# Replacing residues in a minibinder for a DUF5659 protein

The target is a DUF5659 domain-containing protein from the Patescibacteria group.

Target sequence: MFMNQEVLNVNDYFRSSDLCLVTVLSLFFPIESIDKQPSGKAFLLFRKNNEGFEDILKKYWARQLSIEPQQFFSQLKIIKARIYSEE

Starting binder sequence: SFFEGMSDEDVIEDIDMFYRMFEGQEELLDEAGDDDEEAKKQVLEFLNAWRQKLQGELEEWIEENDPSDELREKYEKLMEKIEKVMKKASS

Structure prediction before any mutation:
Amino acid sequence: MFMNQEVLNVNDYFRSSDLCLVTVLSLFFPIESIDKQPSGKAFLLFRKNNEGFEDILKKYWARQLSIEPQQFFSQLKIIKARIYSEE
Amino acid sequence: SFFEGMSDEDVIEDIDMFYRMFEGQEELLDEAGDDDEEAKKQVLEFLNAWRQKLQGELEEWIEENDPSDELREKYEKLMEKIEKVMKKASS
Repeated sequence: MFMNQEVLNVNDYFRSSDLCLVTVLSLFFPIESIDKQPSGKAFLLFRKNNEGFEDILKKYWARQLSIEPQQFFSQLKIIKARIYSEE
Repeated sequence: SFFEGMSDEDVIEDIDMFYRMFEGQEELLDEAGDDDEEAKKQVLEFLNAWRQKLQGELEEWIEENDPSDELREKYEKLMEKIEKVMKKASS
């Protein structure tokens, strides 16, 4: 954080495998990377310094985010396709 | 349909996710207490946005795909949870 913004470390990222949460977050912020485990479990990473990231996350846990269901379903399909695709 | 082309296993995963969403709403009501009308209003707005769409999409898929007994049981449990949350929010 104090030296070069291109220097990446784990403290710069929010990392989660919670499908509902990462689907919601991906509506607001770009997915930085996907960390797929040998078990098949996938973690999505988001940069913590995205503008408004902490505010959205706080509202999510407080159950104060209003998400339109069709938008959520469409995004969920995209996230699943990225997680389960073979490359 | 939203669930078109999905397998039983994929739909079960989604049903489990939606179940946890409604559990979250129930927890909000339980933490707020029976006299918190703002919490009840918030949960009713969530129900109005989600209940009919979820039920309609899942029932349409179930009718077309004749899925396993496991999936049908999970769907029934989801509907029971939604009804429970609705009763709490309306009380």

Every structure and binding effect described here is a computed prediction rather than a measurement.

## Design 1: Q42R

Q: Binder Q42, in helix 2, hydrogen-bonds to the backbone of target R63. What does Q42R do?

A: Predicted affinity increases, and this design becomes the current lead. R42 has no lasting contact with the target in this model, so the contacts do not explain the gain.

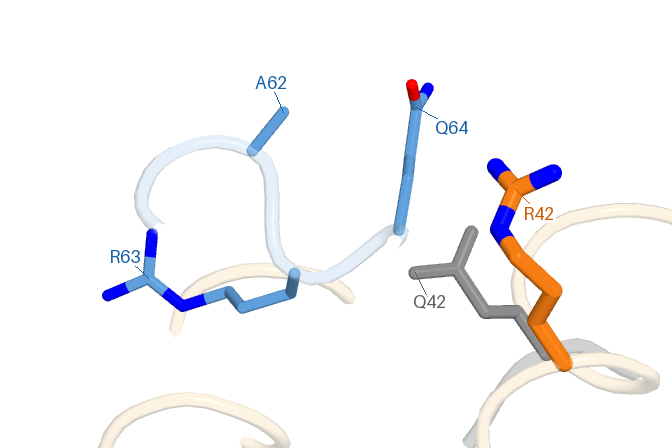
Q42R beside target A62, R63 and Q64, with the old side chain gray, the new one orange and the target residues blue. Throughout, dashed lines are the polar contacts of just the one model drawn; a bond that most other predictions lack is treated as absent in the text.

## Design 2: W50M

Q: Binder W50, in helix 2, rests against target P69 and F72. How does W50M compare?

A: It ranks far worse and is dropped. The binder can no longer be placed reliably on the target. A thin, flexible methionine probably cannot cover this nonpolar patch as tryptophan's broad ring does.

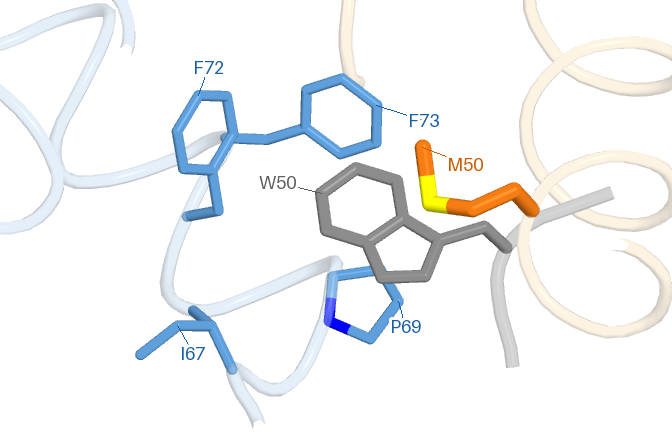
W50M overlaid on the current lead's pose, with target I67, P69, F72 and F73.

## Design 3: F3Y+A39V+W50M

Q: Binder loop residue F3 grazes target F73. In helix 2, A39 has no regular partner, while W50 meets target P69 and F72. What comes of F3Y+A39V+W50M?

A: The design comes out far behind. M50 touches target P69 and F73, and binder M17, F18 and F46 pick up target L19, F72 and P69, respectively. Given the result for W50M alone, the missing tryptophan is the likeliest cause.

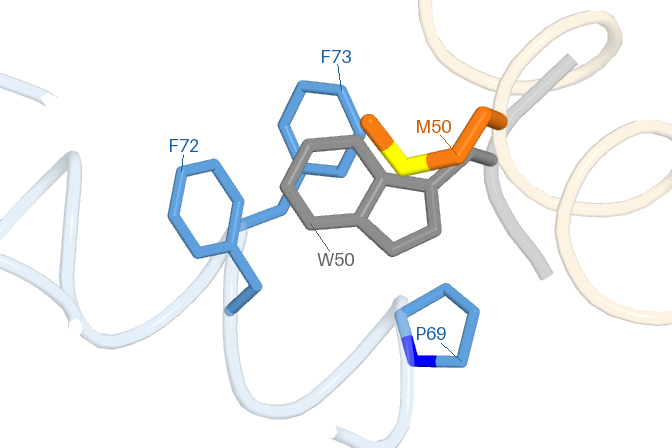
W50M with target P69, F72 and F73, the earlier binder overlaid on the new pose.

## Design 4: F18W+L28E+A49V

Q: In binder helix 1, F18 lies against target F73 and L28 against target R63, while A49 in helix 2 meets target P69. How does F18W+L28E+A49V fare?

A: Predicted affinity decreases sharply, and no convincing binding arrangement emerges. The larger W18 may crowd the interface, E28 gives up nonpolar surface, and valine suits a helix less well than alanine. Any of these could contribute.

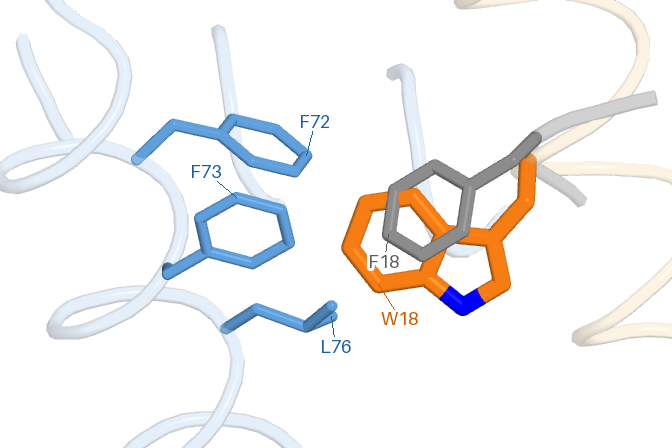
F18W near target F72, F73 and L76.

## Design 5: G24M+N48S

Q: The backbone of binder G24, in helix 1, hydrogen-bonds to target R63, whereas N48 in helix 2 makes no consistent contact. What follows from G24M+N48S?

A: This is a much poorer predicted binder, with an uncertain position on the target. Position 24 may need glycine's small size or backbone freedom, though serine could also matter.

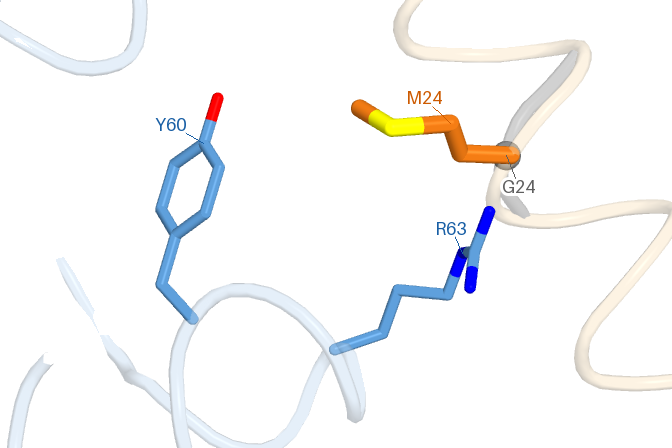
G24M superimposed on the current lead's pose, beside target Y60 and R63.

## Design 6: F2W+D14E+W50I

Q: Binder F2, in a loop, touches target F73, L76 and K77, with a backbone hydrogen bond to K77. D14 in helix 1 forms a salt bridge with target K80, and W50 covers target P69 and F72. Where does F2W+D14E+W50I rank?

A: It ranks far worse, and the modelled complex is too uncertain to read. Losing W50 is again a plausible cause, but the bigger ring at 2 and the longer acid at 14 cannot be judged separately.

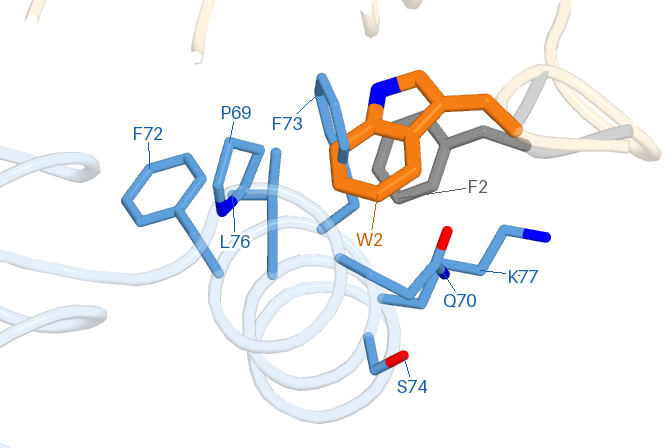
F2W overlaid on the current lead's pose, with target residues including F73, L76 and K77.

## Design 7: G24R

Q: Binder G24 reaches target R63 through a backbone hydrogen bond. What happens with G24R alone?

A: Predicted affinity decreases steeply. R24 keeps the bond and adds contact with target Y60, while binder M17 gains target L76 and binder M21 loses target F72. Together with the G24M design, this suggests that a long side chain here disturbs the local backbone or the fit.

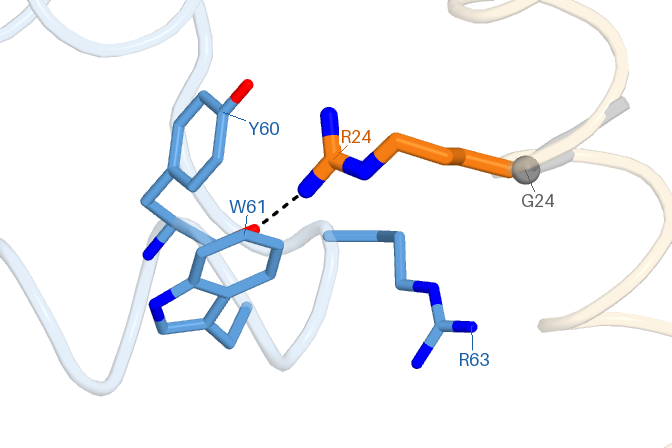
G24R next to target Y60, W61 and R63.

## Design 8: A49K+K53V

Q: Along binder helix 2, A49 touches target P69 and K53 hydrogen-bonds to target Q70. What is the effect of A49K+K53V?

A: The pair comes out ahead and joins Q42R in the current lead. K49 lies along target E68 and P69, forming a salt bridge with E68, and V53 meets target P69 and F73. Target F72 trades binder M21 for F18. Lysine plausibly complements the acidic edge of the patch while valine suits its nonpolar middle, but neither is tested alone.

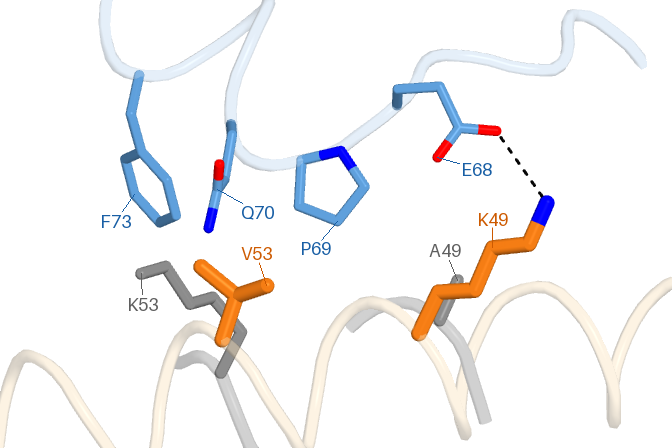
A49K and K53V with target E68, P69, Q70 and F73.

## Design 9: F18L+Q25Y+E31H

Q: In binder helix 1, F18 contacts target F72 and F73, Q25 hydrogen-bonds to the backbone of target R63, and E31 brushes that same arginine. How does F18L+Q25Y+E31H perform?

A: It is a better predicted binder, so all three replacements enter the current lead. L18 keeps target F73, Y25 leans on target R63, and H31 has no stable partner. Binder M17 gains target L19, M21 gains target C20, and R42 now bonds to the target R63 backbone. Binder E27 loses its salt bridge to R63, and V53 leaves target F73.

An aromatic ring pairs well with arginine, and the smaller leucine may let helix 1 settle differently, although the credit cannot be divided.

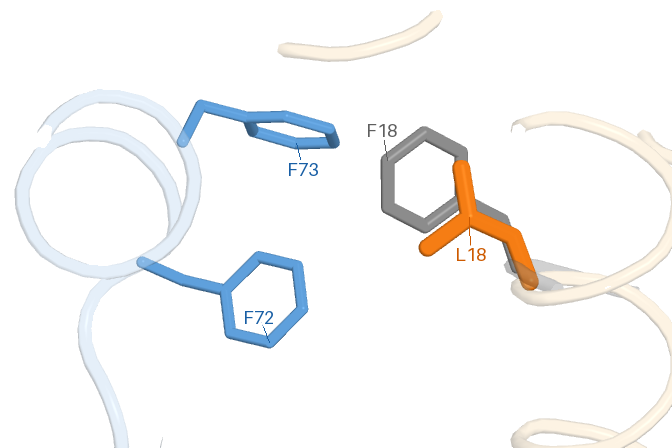
F18L beside target F72 and F73.

## Design 10: F2N+Y25A+F46Y

Q: Binder F2 now meets target Q70 and F73, Y25 rests on target R63, and F46 in helix 2 skims target L65 and I67. What does F2N+Y25A+F46Y bring?

A: It comes out well behind the current lead. N2 still touches target F73, A25 loses target R63, and Y46 only grazes target S66 and I67. Binder M17 gains target L76, but R42 and W50 lose their hydrogen bonds to the target backbone at R63 and I67. Removing the rings at 2 and 25 may cost useful packing.

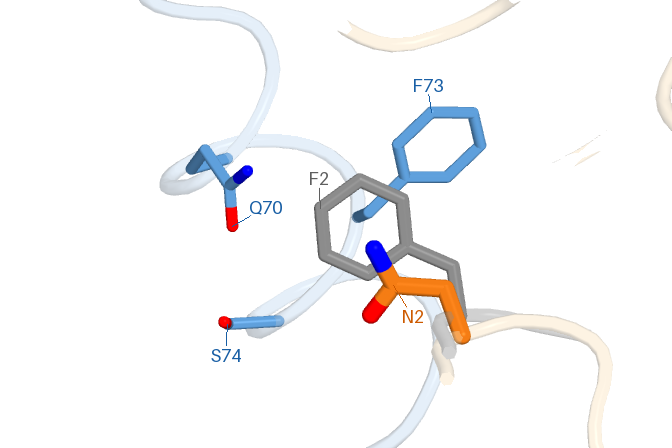
F2N near target Q70, F73 and S74.

## Design 11: D14N+R42E

Q: Binder D14 pairs with target K80, while R42 bonds to the backbone of target R63 and lies against Q64. How does the prediction respond to D14N+R42E?

A: The design ranks far worse, with no dependable placement. Neutral asparagine cannot keep a salt bridge, and glutamate's side chain cannot donate a hydrogen bond as arginine's does. Either loss could be responsible.

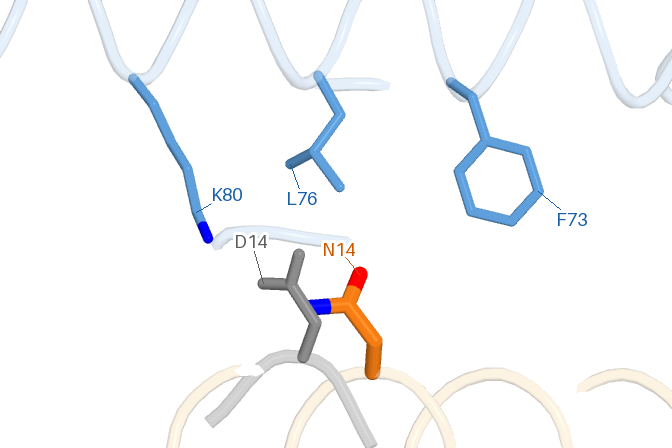
D14N with target F73, L76 and K80.

## Design 12: F46K

Q: Binder F46 makes only glancing contact with target L65 and I67. What does F46K change?

A: Predicted affinity decreases, so F46 stays. K46 hydrogen-bonds to the target backbone at R63 and L65 and touches S66, and binder V53 gains target Q70 and F73. However, binder R42 loses target R63 and Q64, and M21 loses target C20. The lysine may displace R42, and burying a charge can cost more than new hydrogen bonds return.

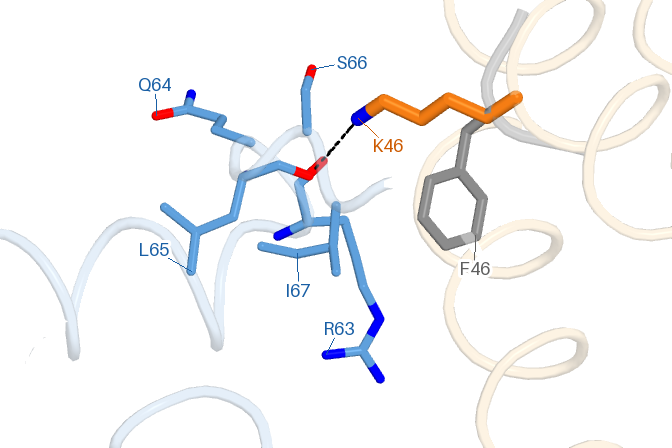
F46K alongside target R63, Q64, L65, S66 and I67.

## Design 13: Y25L+R42E

Q: Binder Y25 and R42 both engage target R63, with R42 also touching target Q64. Where does Y25L+R42E land?

A: It lands far behind in the prediction, and how it would dock is unclear. Both replacements probably disrupt contacts with the same target loop. R42E is shared with design 11, which makes it a suspect without isolating it.

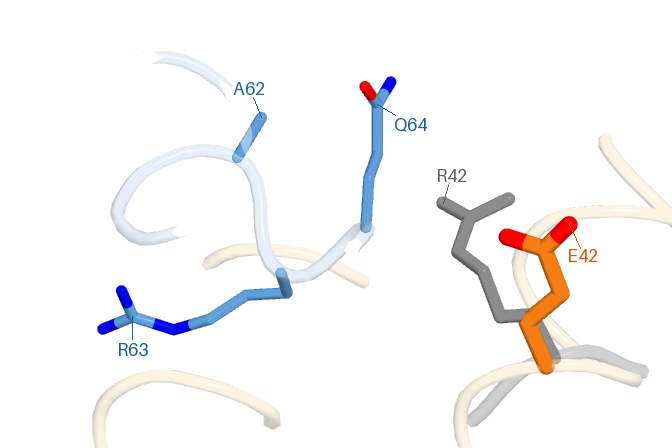
R42E superimposed on the current lead's pose, by target A62, R63 and Q64.

## Design 14: L28F

Q: Binder L28, in helix 1, sits against target R63. How does L28F compare?

A: It ranks about the same, and the current lead keeps L28. F28 reaches target A62 as well as R63. Binder S1 and F2 gain backbone hydrogen bonds to target K77, and F2 meets target P69, but R42 loses target R63 and Q64. These gains and losses may cancel out.

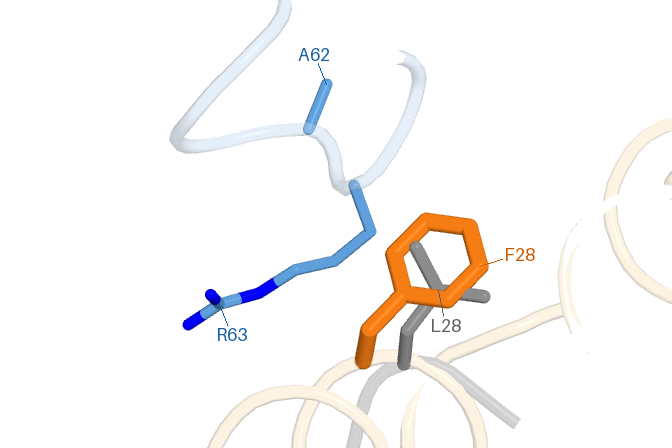
L28F beside target A62 and R63.

## Design 15: L18F+R42D+W50I

Q: Binder L18 touches target F73, and R42 engages target R63 and Q64. Binder W50 covers target P69, F72 and F73 and hydrogen-bonds to the I67 backbone. What results from L18F+R42D+W50I?

A: Predicted affinity falls a long way, leaving no trustworthy model of the complex. The design undoes part of design 9, puts an acid at 42 and removes the tryptophan. W50I is a likely contributor, though the others may add to the loss.

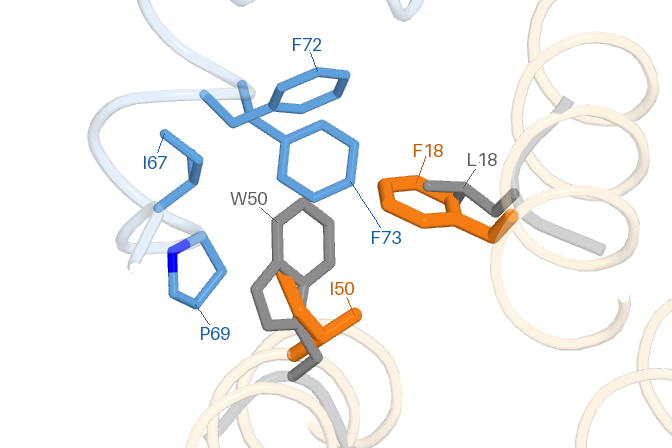
W50I and L18F overlaid on the current lead's pose, with target I67, P69, F72 and F73.

## Design 16: V53N+L54Y

Q: In binder helix 2, V53 contacts target P69 and L54 contacts target F73. How does V53N+L54Y do?

A: It is a far poorer predicted binder, and its contacts cannot be assigned with confidence. Asparagine brings a polar group to a nonpolar surface, and tyrosine may be too large for leucine's space. Either could spoil the fit.

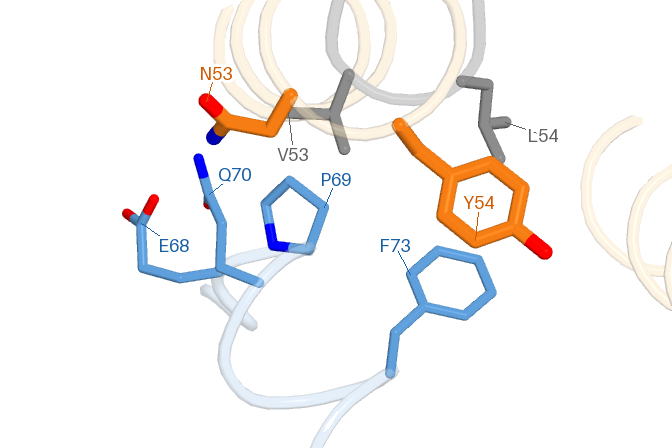
V53N and L54Y placed on the current lead's pose, near target E68, P69, Q70 and F73.

## Design 17: D10E+R20N+Y75F

Q: Binder D10 and R20 in helix 1, and Y75 in helix 3, have no persistent target contacts. What does D10E+R20N+Y75F do?

A: Predicted affinity is essentially unchanged, and the replacements are not kept. None of the new side chains engages the target, although binder S1 gains a backbone hydrogen bond to target K77 and F2 meets target P69. These positions probably tolerate the changes because they lie outside the contact surface.

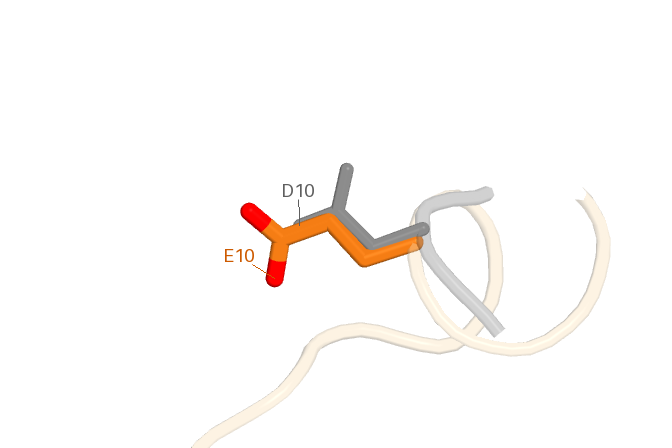
D10E, with no target residue near enough to show.

## Design 18: R42E+W50F

Q: Binder R42 contacts target R63 and Q64, while W50 spans target P69, F72 and F73 and bonds to the I67 backbone. What is the outcome of R42E+W50F?

A: It ranks far worse, with no well-defined binding position. Phenylalanine is aromatic but lacks tryptophan's breadth and ring NH, which may matter here. R42E also appears in other large losses, so the blame remains unresolved.

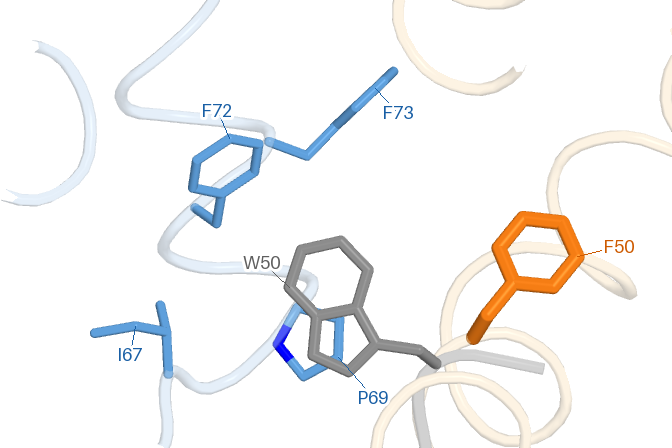
W50F with target I67, P69, F72 and F73.

## What this target wants from a binder

The best overall is design 9, which carries F18L+Q25Y+E31H+Q42R+A49K+K53V. It ranks far better than the starting binder, and its interface is predicted with confidence.

Final binder sequence: SFFEGMSDEDVIEDIDMLYRMFEGYEELLDHAGDDDEEAKKRVLEFLNKWRQVLQGELEEWIEENDPSDELREKYEKLMEKIEKVMKKASS

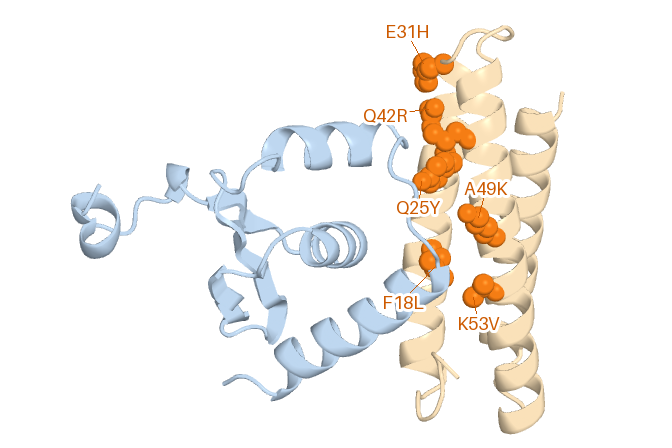
The final complex, with the target pale blue, the binder pale orange and side chains that differ from the start as orange spheres.

The predictions favor a nonpolar face over target P69, F72 and F73, centered on binder W50, whose ring offers both broad packing and a hydrogen bond. Every design that replaces it ranks far worse. Binder F2, F3, L18, V53 and L54 fill out this face, while M17 and M21 extend it toward target L19 and C20.

At target R63, they favor glycine at binder position 24 and arginine at 42, with leucine or phenylalanine at 28. Binder Y25 also lies against R63, though its support comes only from combined replacements. The same caution applies to the complementary charges, binder D14 opposite target K80 and binder K49 opposite target E68.

The predictions argue against long side chains at binder position 24 and lysine at 46, even when these add contacts. Less directly, they also disfavor an acid at 42, removing the rings at 2 and 25 together, and pairing a polar residue at 53 with a bulky one at 54.